Interviewer: The target is the molecular chaperone DnaJ: MKTPDRFPLAWPAHRPRTPSSQRRRGQFKSEGKPLSPAEAMVRVEDELERVGGRHPVLSSNLELRLDGRPRGDRAAPADPGVCLYFALKNEPFALACDTYTEAAQNIAALAAHLQATRAITRYGVASAAEQLQAFSALPPPDSAARSWRDVLGFEPNFPGELSVIEAKALIDIRHKTHLKAAHPDKGGTTEAAAELNAAKDAAFAELEAQ

The starting minibinder is: SPETKEERARRQKALFKKFMVGLTNDELNKLLDFARDQLKDPKISEIDRRKAEEIIAYANKLLEERRKQ

Predicted complex (target, then binder):
Amino acid sequence: MKTPDRFPLAWPAHRPRTPSSQRRRGQFKSEGKPLSPAEAMVRVEDELERVGGRHPVLSSNLELRLDGRPRGDRAAPADPGVCLYFALKNEPFALACDTYTEAAQNIAALAAHLQATRAITRYGVASAAEQLQAFSALPPPDSAARSWRDVLGFEPNFPGELSVIEAKALIDIRHKTHLKAAHPDKGGTTEAAAELNAAKDAAFAELEAQ
Amino acid sequence: SPETKEERARRQKALFKKFMVGLTNDELNKLLDFARDQLKDPKISEIDRRKAEEIIAYANKLLEERRKQ
């Protein structure tokens, strides 16, 4: 496939590196033989397409010929790390691996990770984007956003030792009370009502995840 | 001395009942609707079922007491 490559390796910020003494020999093979970088990249491209990833770029220290084969006049790179940059639902991600001593093995590991991501997605618990959030290149959410506790007027440690049902009941009543005050007849706005509805949804989601 | 888990649980339960006392009759009826809807879920846990039933019982008690006044 025609995935652009980037040399030298651009390792994603804040991801730790595997010390060279801790790297392992990989066991990814094609027809019983060690996997080439080109063969590993075909696996990555197939899995990325199936997960819905777009605009892939592979970053590594591999020096490749135009046909995608390693240059015969170059030693294997001392740093075998690789990073796949791609977009999923228009959000940027960077999936990196340096666990193995060979770059092709690290590329194959990325393909295996994407394959596992697709398998988990089919069970309906989490989307591919949700599973890959640890690898997002986006900044953290704005910490100035109001919590649902602030919006609904609860203390920071609510619900304490209340049961889930008791907590939901309090949230439901508080939400309805605030919605009455937010009604246009009382000087409220559509934006205030939307904030209250979002706060209730966030509160219930948090309680159900417990 | 620090509050035990049991003491904290009792305090929180008492606060929930005090909260219910402060509700209007309209709010108590909304609470009844909520608790009854929770009981319609066939997957509700036994703990949650008992709590929903306790809420219903106490809300009805409060409404009955208010009707006599």
């Amino acid at each position: 496939m025609k995935t652009p490559d980037r040399f030298p390796l651009a390792w994603p910020a804040h991801r730790p590196r595997t010390p060279s003494s801790q790297r392992r020999r990989g066991q990814f093979k094609s027809e019983g033989k060690p996997l080439s970088p080109a063969e590993a990249m075909v696996r990555v491209e197939d899995e990325l397409e199936r997960v819905g990833g777009r605009h892939p770029v592979l970053s590594s220290n591999l020096e490749l010929r135009l046909d995608g084969r390693p240059r015969g006049d170059r030693a294997a790179p001392a740093d075998p790390g690789v990073c796949l940059y791609f977009a999923l639902k228009n959000e940027p991600f960077a999936l990196a691996c340096d666990t193995y001593t060979e770059a092709a093995q690290n590329i194959a590991a990325l393909a295996a990770h994407l394959q596992a991501t697709r398998a988990i997605t089919r069970y309906g618990v989490a989307s591919a984007a949700e599973q890959l959030q640890a690898f997002s290149a986006l900044p953290p959410p704005d910490s100035a956003a109001r919590s649902w506790r602030d919006v609904l007027g609860f203390e920071p440690n609510f619900p304490g030792e209340l049961s889930v049902i008791e907590a939901k009941a309090l949230i439901d009543i508080r939400h309805k009370t605030h919605l009455k005050a937010a009604h246009p007849d009382k000087g409220g706005t559509t934006e205030a009502a939307a904030e209250l509805n979002a706060a209730k949804d966030a509160a219930f989601a948090e309680l159900e995840a417990q | 001395s620090p509050e035990t888990k049991e003491e904290r649980a009792r305090r929180q339960k008492a606060l929930f009942k005090k909260f219910m006392v402060g509700l209007t009759n309209d709010e108590l009826n909304k609470l009844l609707d909520f608790a009854r809807d929770q009981l319609k879920d066939p997957k509700i846990s036994e703990i949650d079922r008992r709590k929903a039933e306790e809420i219903i019982a106490y809300a009805n008690k409060l409404l009955e007491e208010r009707r006599k006044q």

Where do they meet?

Designer: Mainly along a target helix, from Ile165 to Lys180, and the preceding loop, Glu161 to Ser163. There, hydrophobic Leu162, Ile165, Ala169, Leu170 and Ile173 lie among charged residues. All three binder helices contribute. The structures and outcomes are computed predictions, and none has been measured.

Interviewer: What do the binder edits E27N and Q38N do to binding?

Designer: Nothing notable; predicted binding holds steady. In binder helix 2, Asn27 rests against target Ile173, which Glu27 only grazes, and Asn38 meets target Ile165 just as glutamine does. The starting design remains the incumbent, the best so far.

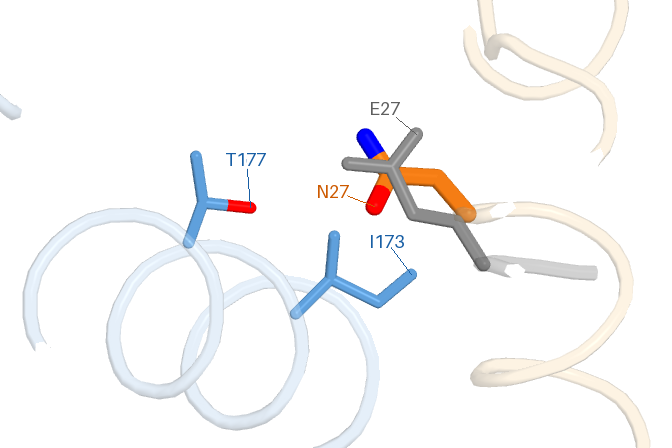
E27N beside target Ile173 and Thr177, with the old side chain gray, the new one orange and target residues blue. Throughout, dashed lines are the polar contacts of just the one model drawn; the description keeps to bonds found in a majority of the models.

Interviewer: Does F16R improve binding?

Designer: No, it makes predicted binding much worse. Phe16, in binder helix 1, nestles against target Leu162, Glu166 and Leu170. With arginine, no reliable bound arrangement emerges, perhaps because a charge suits those leucines poorly.

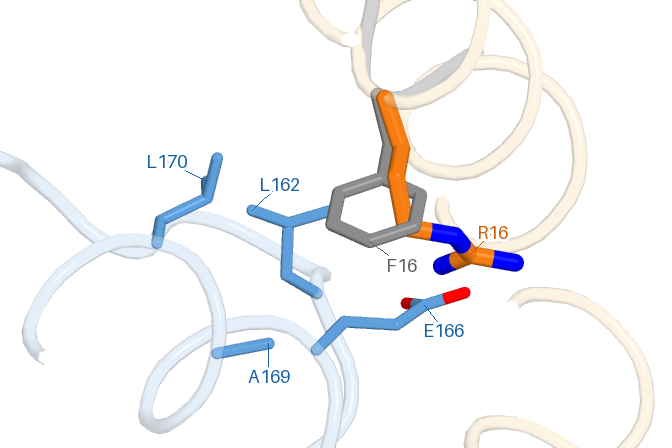
F16R overlaid on the incumbent's pose, with target Leu162, Glu166, Ala169 and Leu170.

Interviewer: Do K13M and L23M hurt binding?

Designer: No, they help greatly in the prediction, making this the incumbent. In a binder loop, Met23 settles against target Ile173, which leucine hardly reaches. Position 13, in helix 1, only brushes target Glu166 either way. Elsewhere, binder Gln12 and Lys51 gain contacts with target Ser163, and binder Lys30 with target Lys176, while binder Arg8 loses its salt bridge to target Glu161. Methionine's longer reach may explain the gain, but neither edit is isolated.

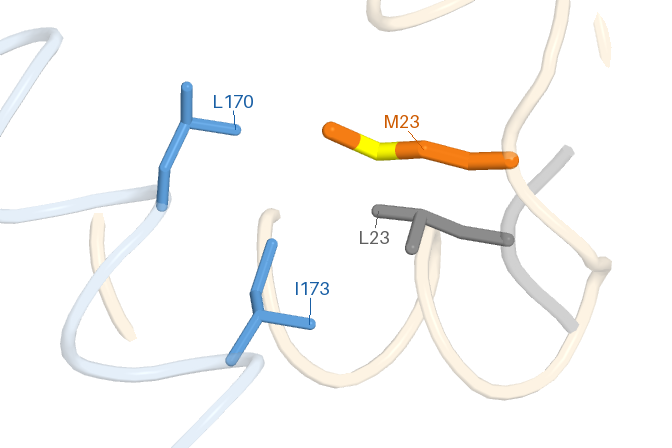
L23M beside target Leu170 and Ile173.

Interviewer: Is the variant with M13K and F19M an upgrade or a downgrade?

Designer: Neither; it is a predicted sideways move, so the incumbent stays. Binder Lys13 makes no lasting target contact. Met19, also in helix 1, keeps phenylalanine's contact with target Leu162 but loses Leu170.

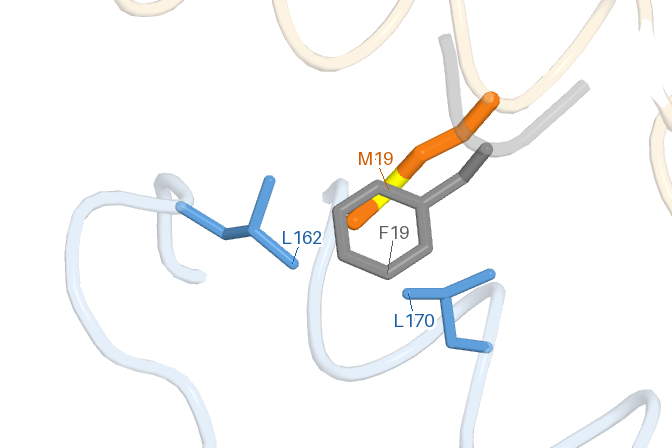
F19M beside target Leu162 and Leu170.

Interviewer: What do Q12E and D48A do to binding?

Designer: They sharply weaken predicted binding. In binder helix 1, Glu12 loses glutamine's hydrogen bond to the backbone of target Glu161 and brings a like charge near target Glu166. In helix 3, Ala48 gives up most of aspartate's contact with target Ile165. Either edit could be responsible.

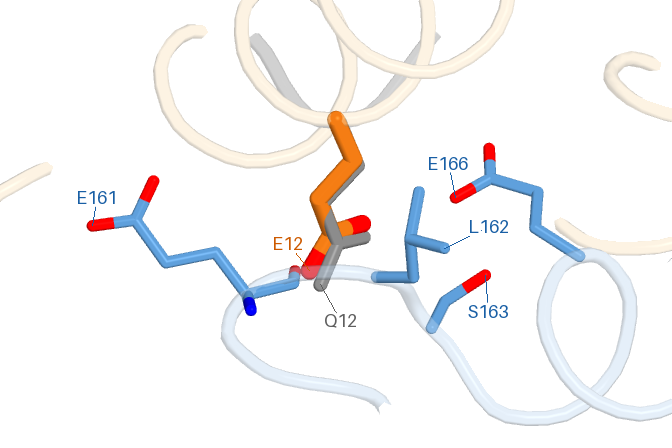
Q12E beside target Glu161, Leu162, Ser163 and Glu166.

Interviewer: Does F16Y improve binding?

Designer: No, predicted binding is far worse, and the binder's placement becomes uncertain. Tyrosine adds only a hydroxyl, which suggests that the spot between target Leu162, Glu166 and Leu170 tolerates little extra bulk or polarity.

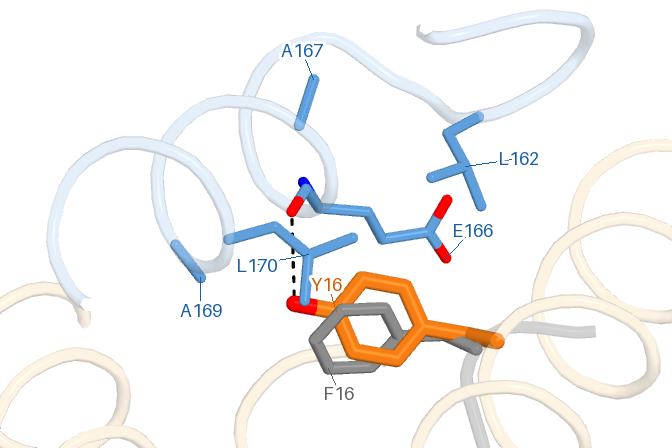
F16Y among target Leu162, Glu166, Ala167, Ala169 and Leu170.

Interviewer: Do F16A and Q38M hurt binding?

Designer: Yes, modelled binding suffers badly, with no dependable pose. Alanine removes the ring lying against the target's leucines, while methionine replaces the glutamine on target Ile165. The other Phe16 variants make the missing ring the likelier cause, though Q38M may contribute.

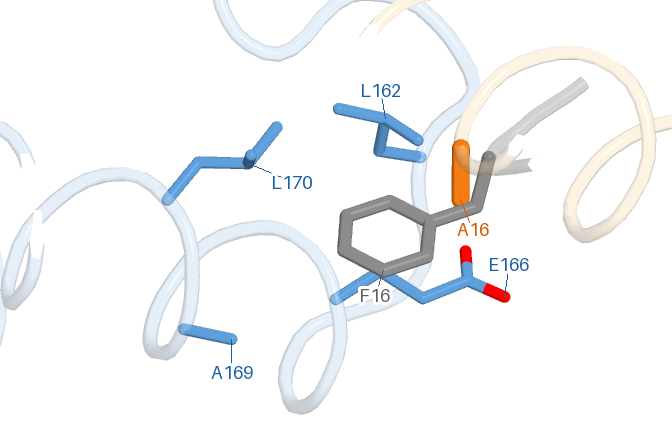
F16A beside target Leu162, Glu166, Ala169 and Leu170.

Interviewer: Is the Q12M variant an upgrade or a downgrade?

Designer: A large predicted downgrade, leaving no trustworthy pose to inspect. Binder Gln12 touches target Ser163 and hydrogen-bonds to the backbone of target Glu161. Methionine is similar in size but lacks the amide, so that bond probably matters.

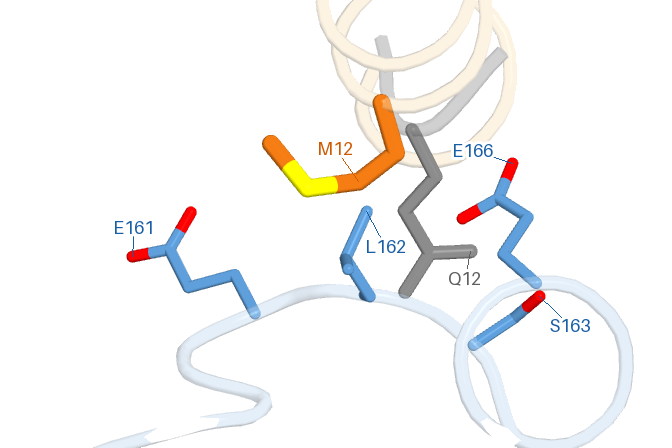
Q12M beside target Glu161, Leu162, Ser163 and Glu166.

Interviewer: What do M13Y and F19I do to binding?

Designer: They strengthen predicted binding, and both carry forward. Binder Tyr13 still only skims target Glu166, and Ile19 covers target Leu162 and Leu170 as phenylalanine does. Binder Lys30 gains contact with target Ile173, while binder Lys51 loses a salt bridge to target Glu166. These contacts don't clearly explain the improvement.

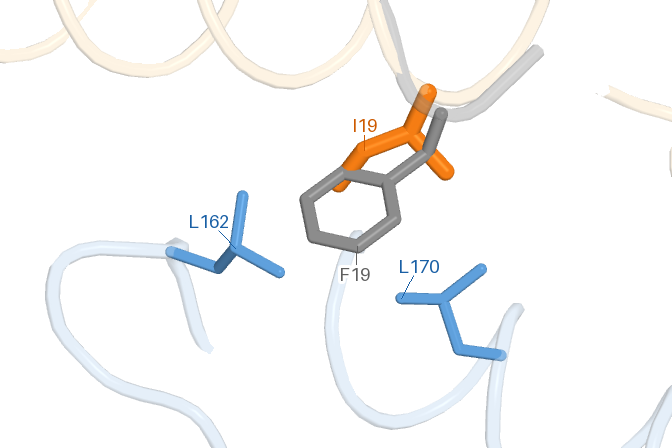
F19I beside target Leu162 and Leu170.

Interviewer: Does K51A improve binding?

Designer: No, it is predicted to be roughly neutral, and Lys51 stays. This lysine in binder helix 3 leans on target Ile165, which alanine scarcely reaches, so that contact appears dispensable.

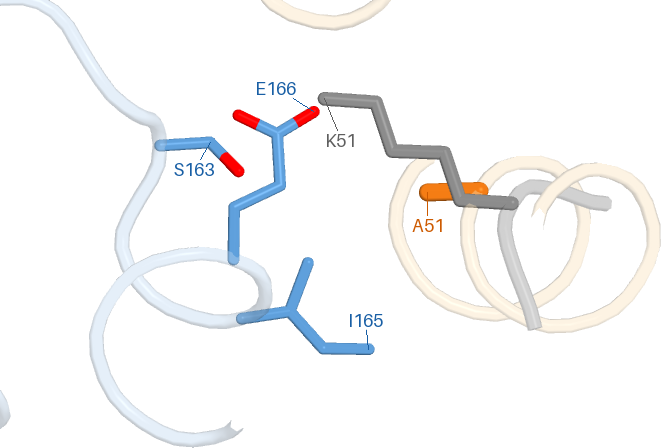
K51A beside target Ser163, Ile165 and Glu166.

Interviewer: Does K30I hurt binding?

Designer: No, it helps predicted binding, and this variant becomes the incumbent. In binder helix 2, Lys30 lies against target Ile173 and Lys176 and hydrogen-bonds to Thr177, but sits near the target's positive Lys180. Isoleucine keeps the packing while shedding both the bond and the charge. Less repulsion and a more hydrophobic partner for Ile173 plausibly outweigh the lost bond.

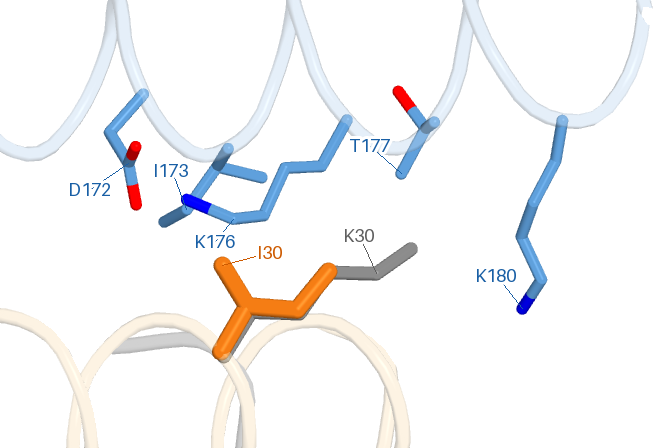
K30I among target Asp172, Ile173, Lys176, Thr177 and Lys180.

Interviewer: Is the I19H variant an upgrade or a downgrade?

Designer: Neither; computed binding is about the same, so Ile19 stays. Binder His19 keeps contact with target Leu170 but loses Leu162, while binder Phe16 picks up target Ala169. Position 19 seems fairly tolerant.

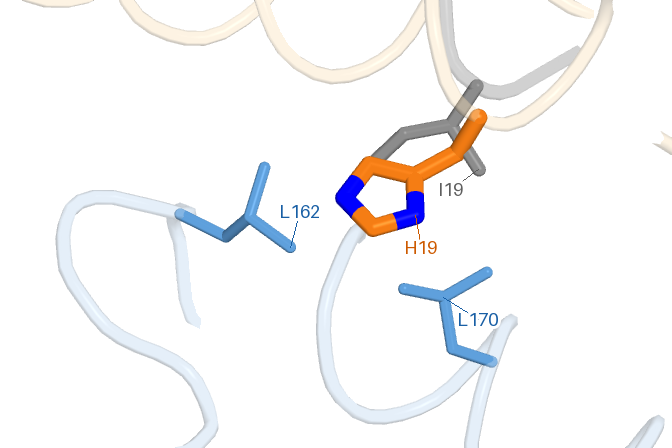
I19H beside target Leu162 and Leu170.

Interviewer: What do R11H and F16R do to binding?

Designer: They weaken predicted binding severely, and no convincing complex emerges. In binder helix 1, the edits remove Arg11, which forms a salt bridge with target Glu161, and the ring against the target's leucines. F16R is damaging alone in the starting design, so the effect of R11H is unclear.

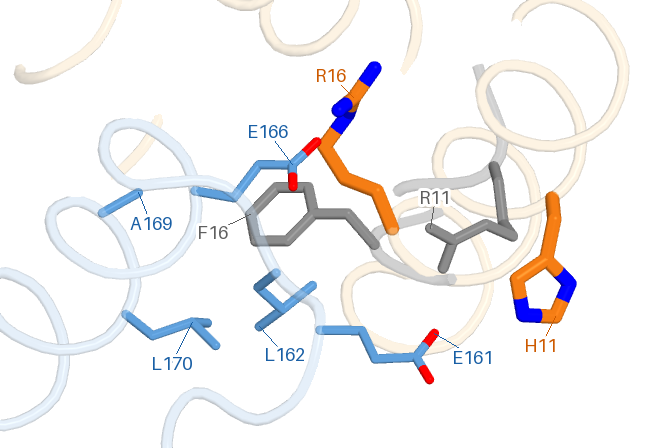
F16R and R11H overlaid on the incumbent's pose, with target Glu161, Leu162, Glu166, Ala169 and Leu170.

Interviewer: Do F34E and A52W improve binding?

Designer: No, expected binding is much worse. Phe34, in binder helix 2, lies across target Lys168, Ala169 and Asp172. Glutamate loses that packing and puts a negative charge near Asp172. In helix 3, Trp52 presses on target Ile165 and Ala169, where alanine only grazes Ile165, and binder Gln38 loses its own Ile165 contact. Lost packing, repulsion or crowding could each contribute.

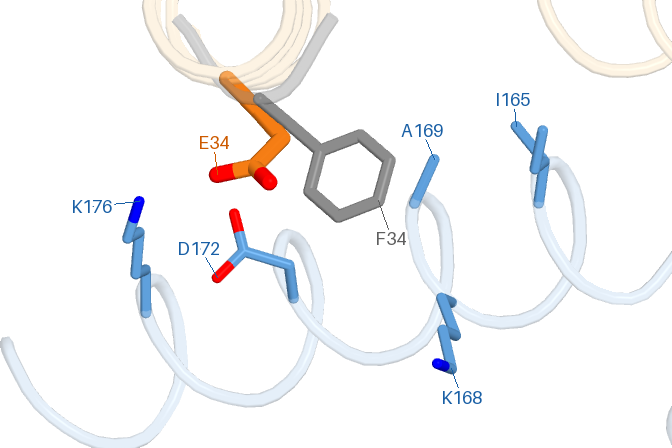
F34E among target Ile165, Lys168, Ala169, Asp172 and Lys176.

Interviewer: Do F34N and D48M hurt binding?

Designer: Yes, predicted binding falls steeply. Binder Asn34 trades the ring's packing for hydrogen bonds to target Asp172 and Lys176. Binder Met48 keeps the contact with target Ile165, while binder Lys51 loses its hydrogen bond to target Ser163. Polar contacts seem a poor substitute for the ring, although both Phe34 variants carry a second edit.

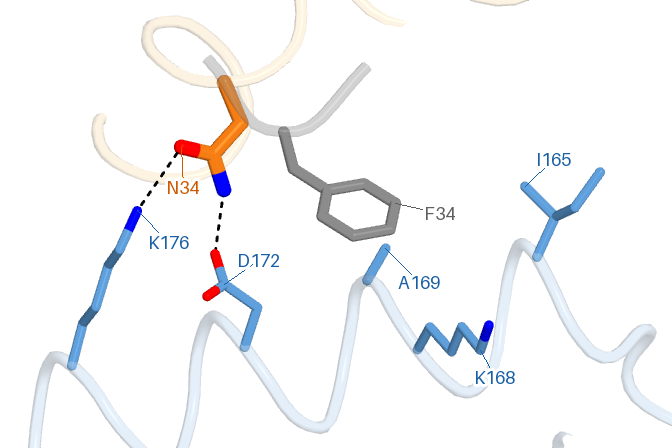
F34N among target Ile165, Lys168, Ala169, Asp172 and Lys176.

Interviewer: Which variant ranks best overall?

Designer: The one carrying K13Y, F19I, L23M and K30I, which is predicted to bind far better than the start: SPETKEERARRQYALFKKIMVGMTNDELNILLDFARDQLKDPKISEIDRRKAEEIIAYANKLLEERRKQ

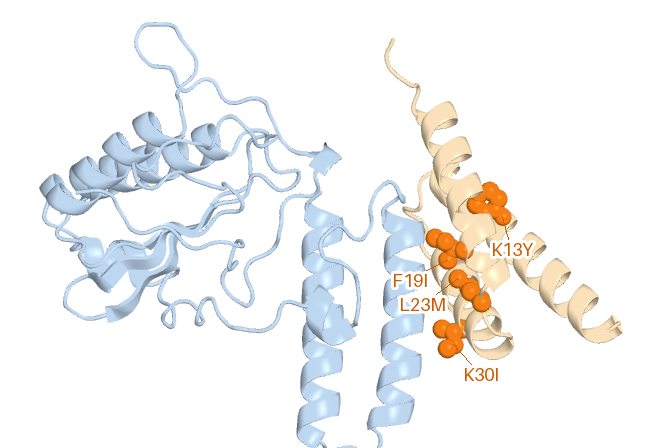
The final complex, with the target pale blue, the binder pale orange and side chains that differ from the start as orange spheres.

Interviewer: What does this target want from a binder?

Designer: The predictions favor hydrophobic packing along the target helix and a hydrogen bond to its neighboring loop. The clearest preferences are binder Phe16 against target Leu162, Glu166 and Leu170, and binder Gln12 reaching the backbone of target Glu161. Binder Phe34 over target Ala169 probably matters too.

Around target Ile173, they favor nonpolar binder side chains: Ile30 and, less certainly, Met23. Binder positions 19 and 51 appear more forgiving.

They argue against arginine or even tyrosine at binder position 16, against losing the amide at 12, and probably against polar replacements at 34. Like charges near target Glu166, Asp172 or Lys180 also seem best avoided.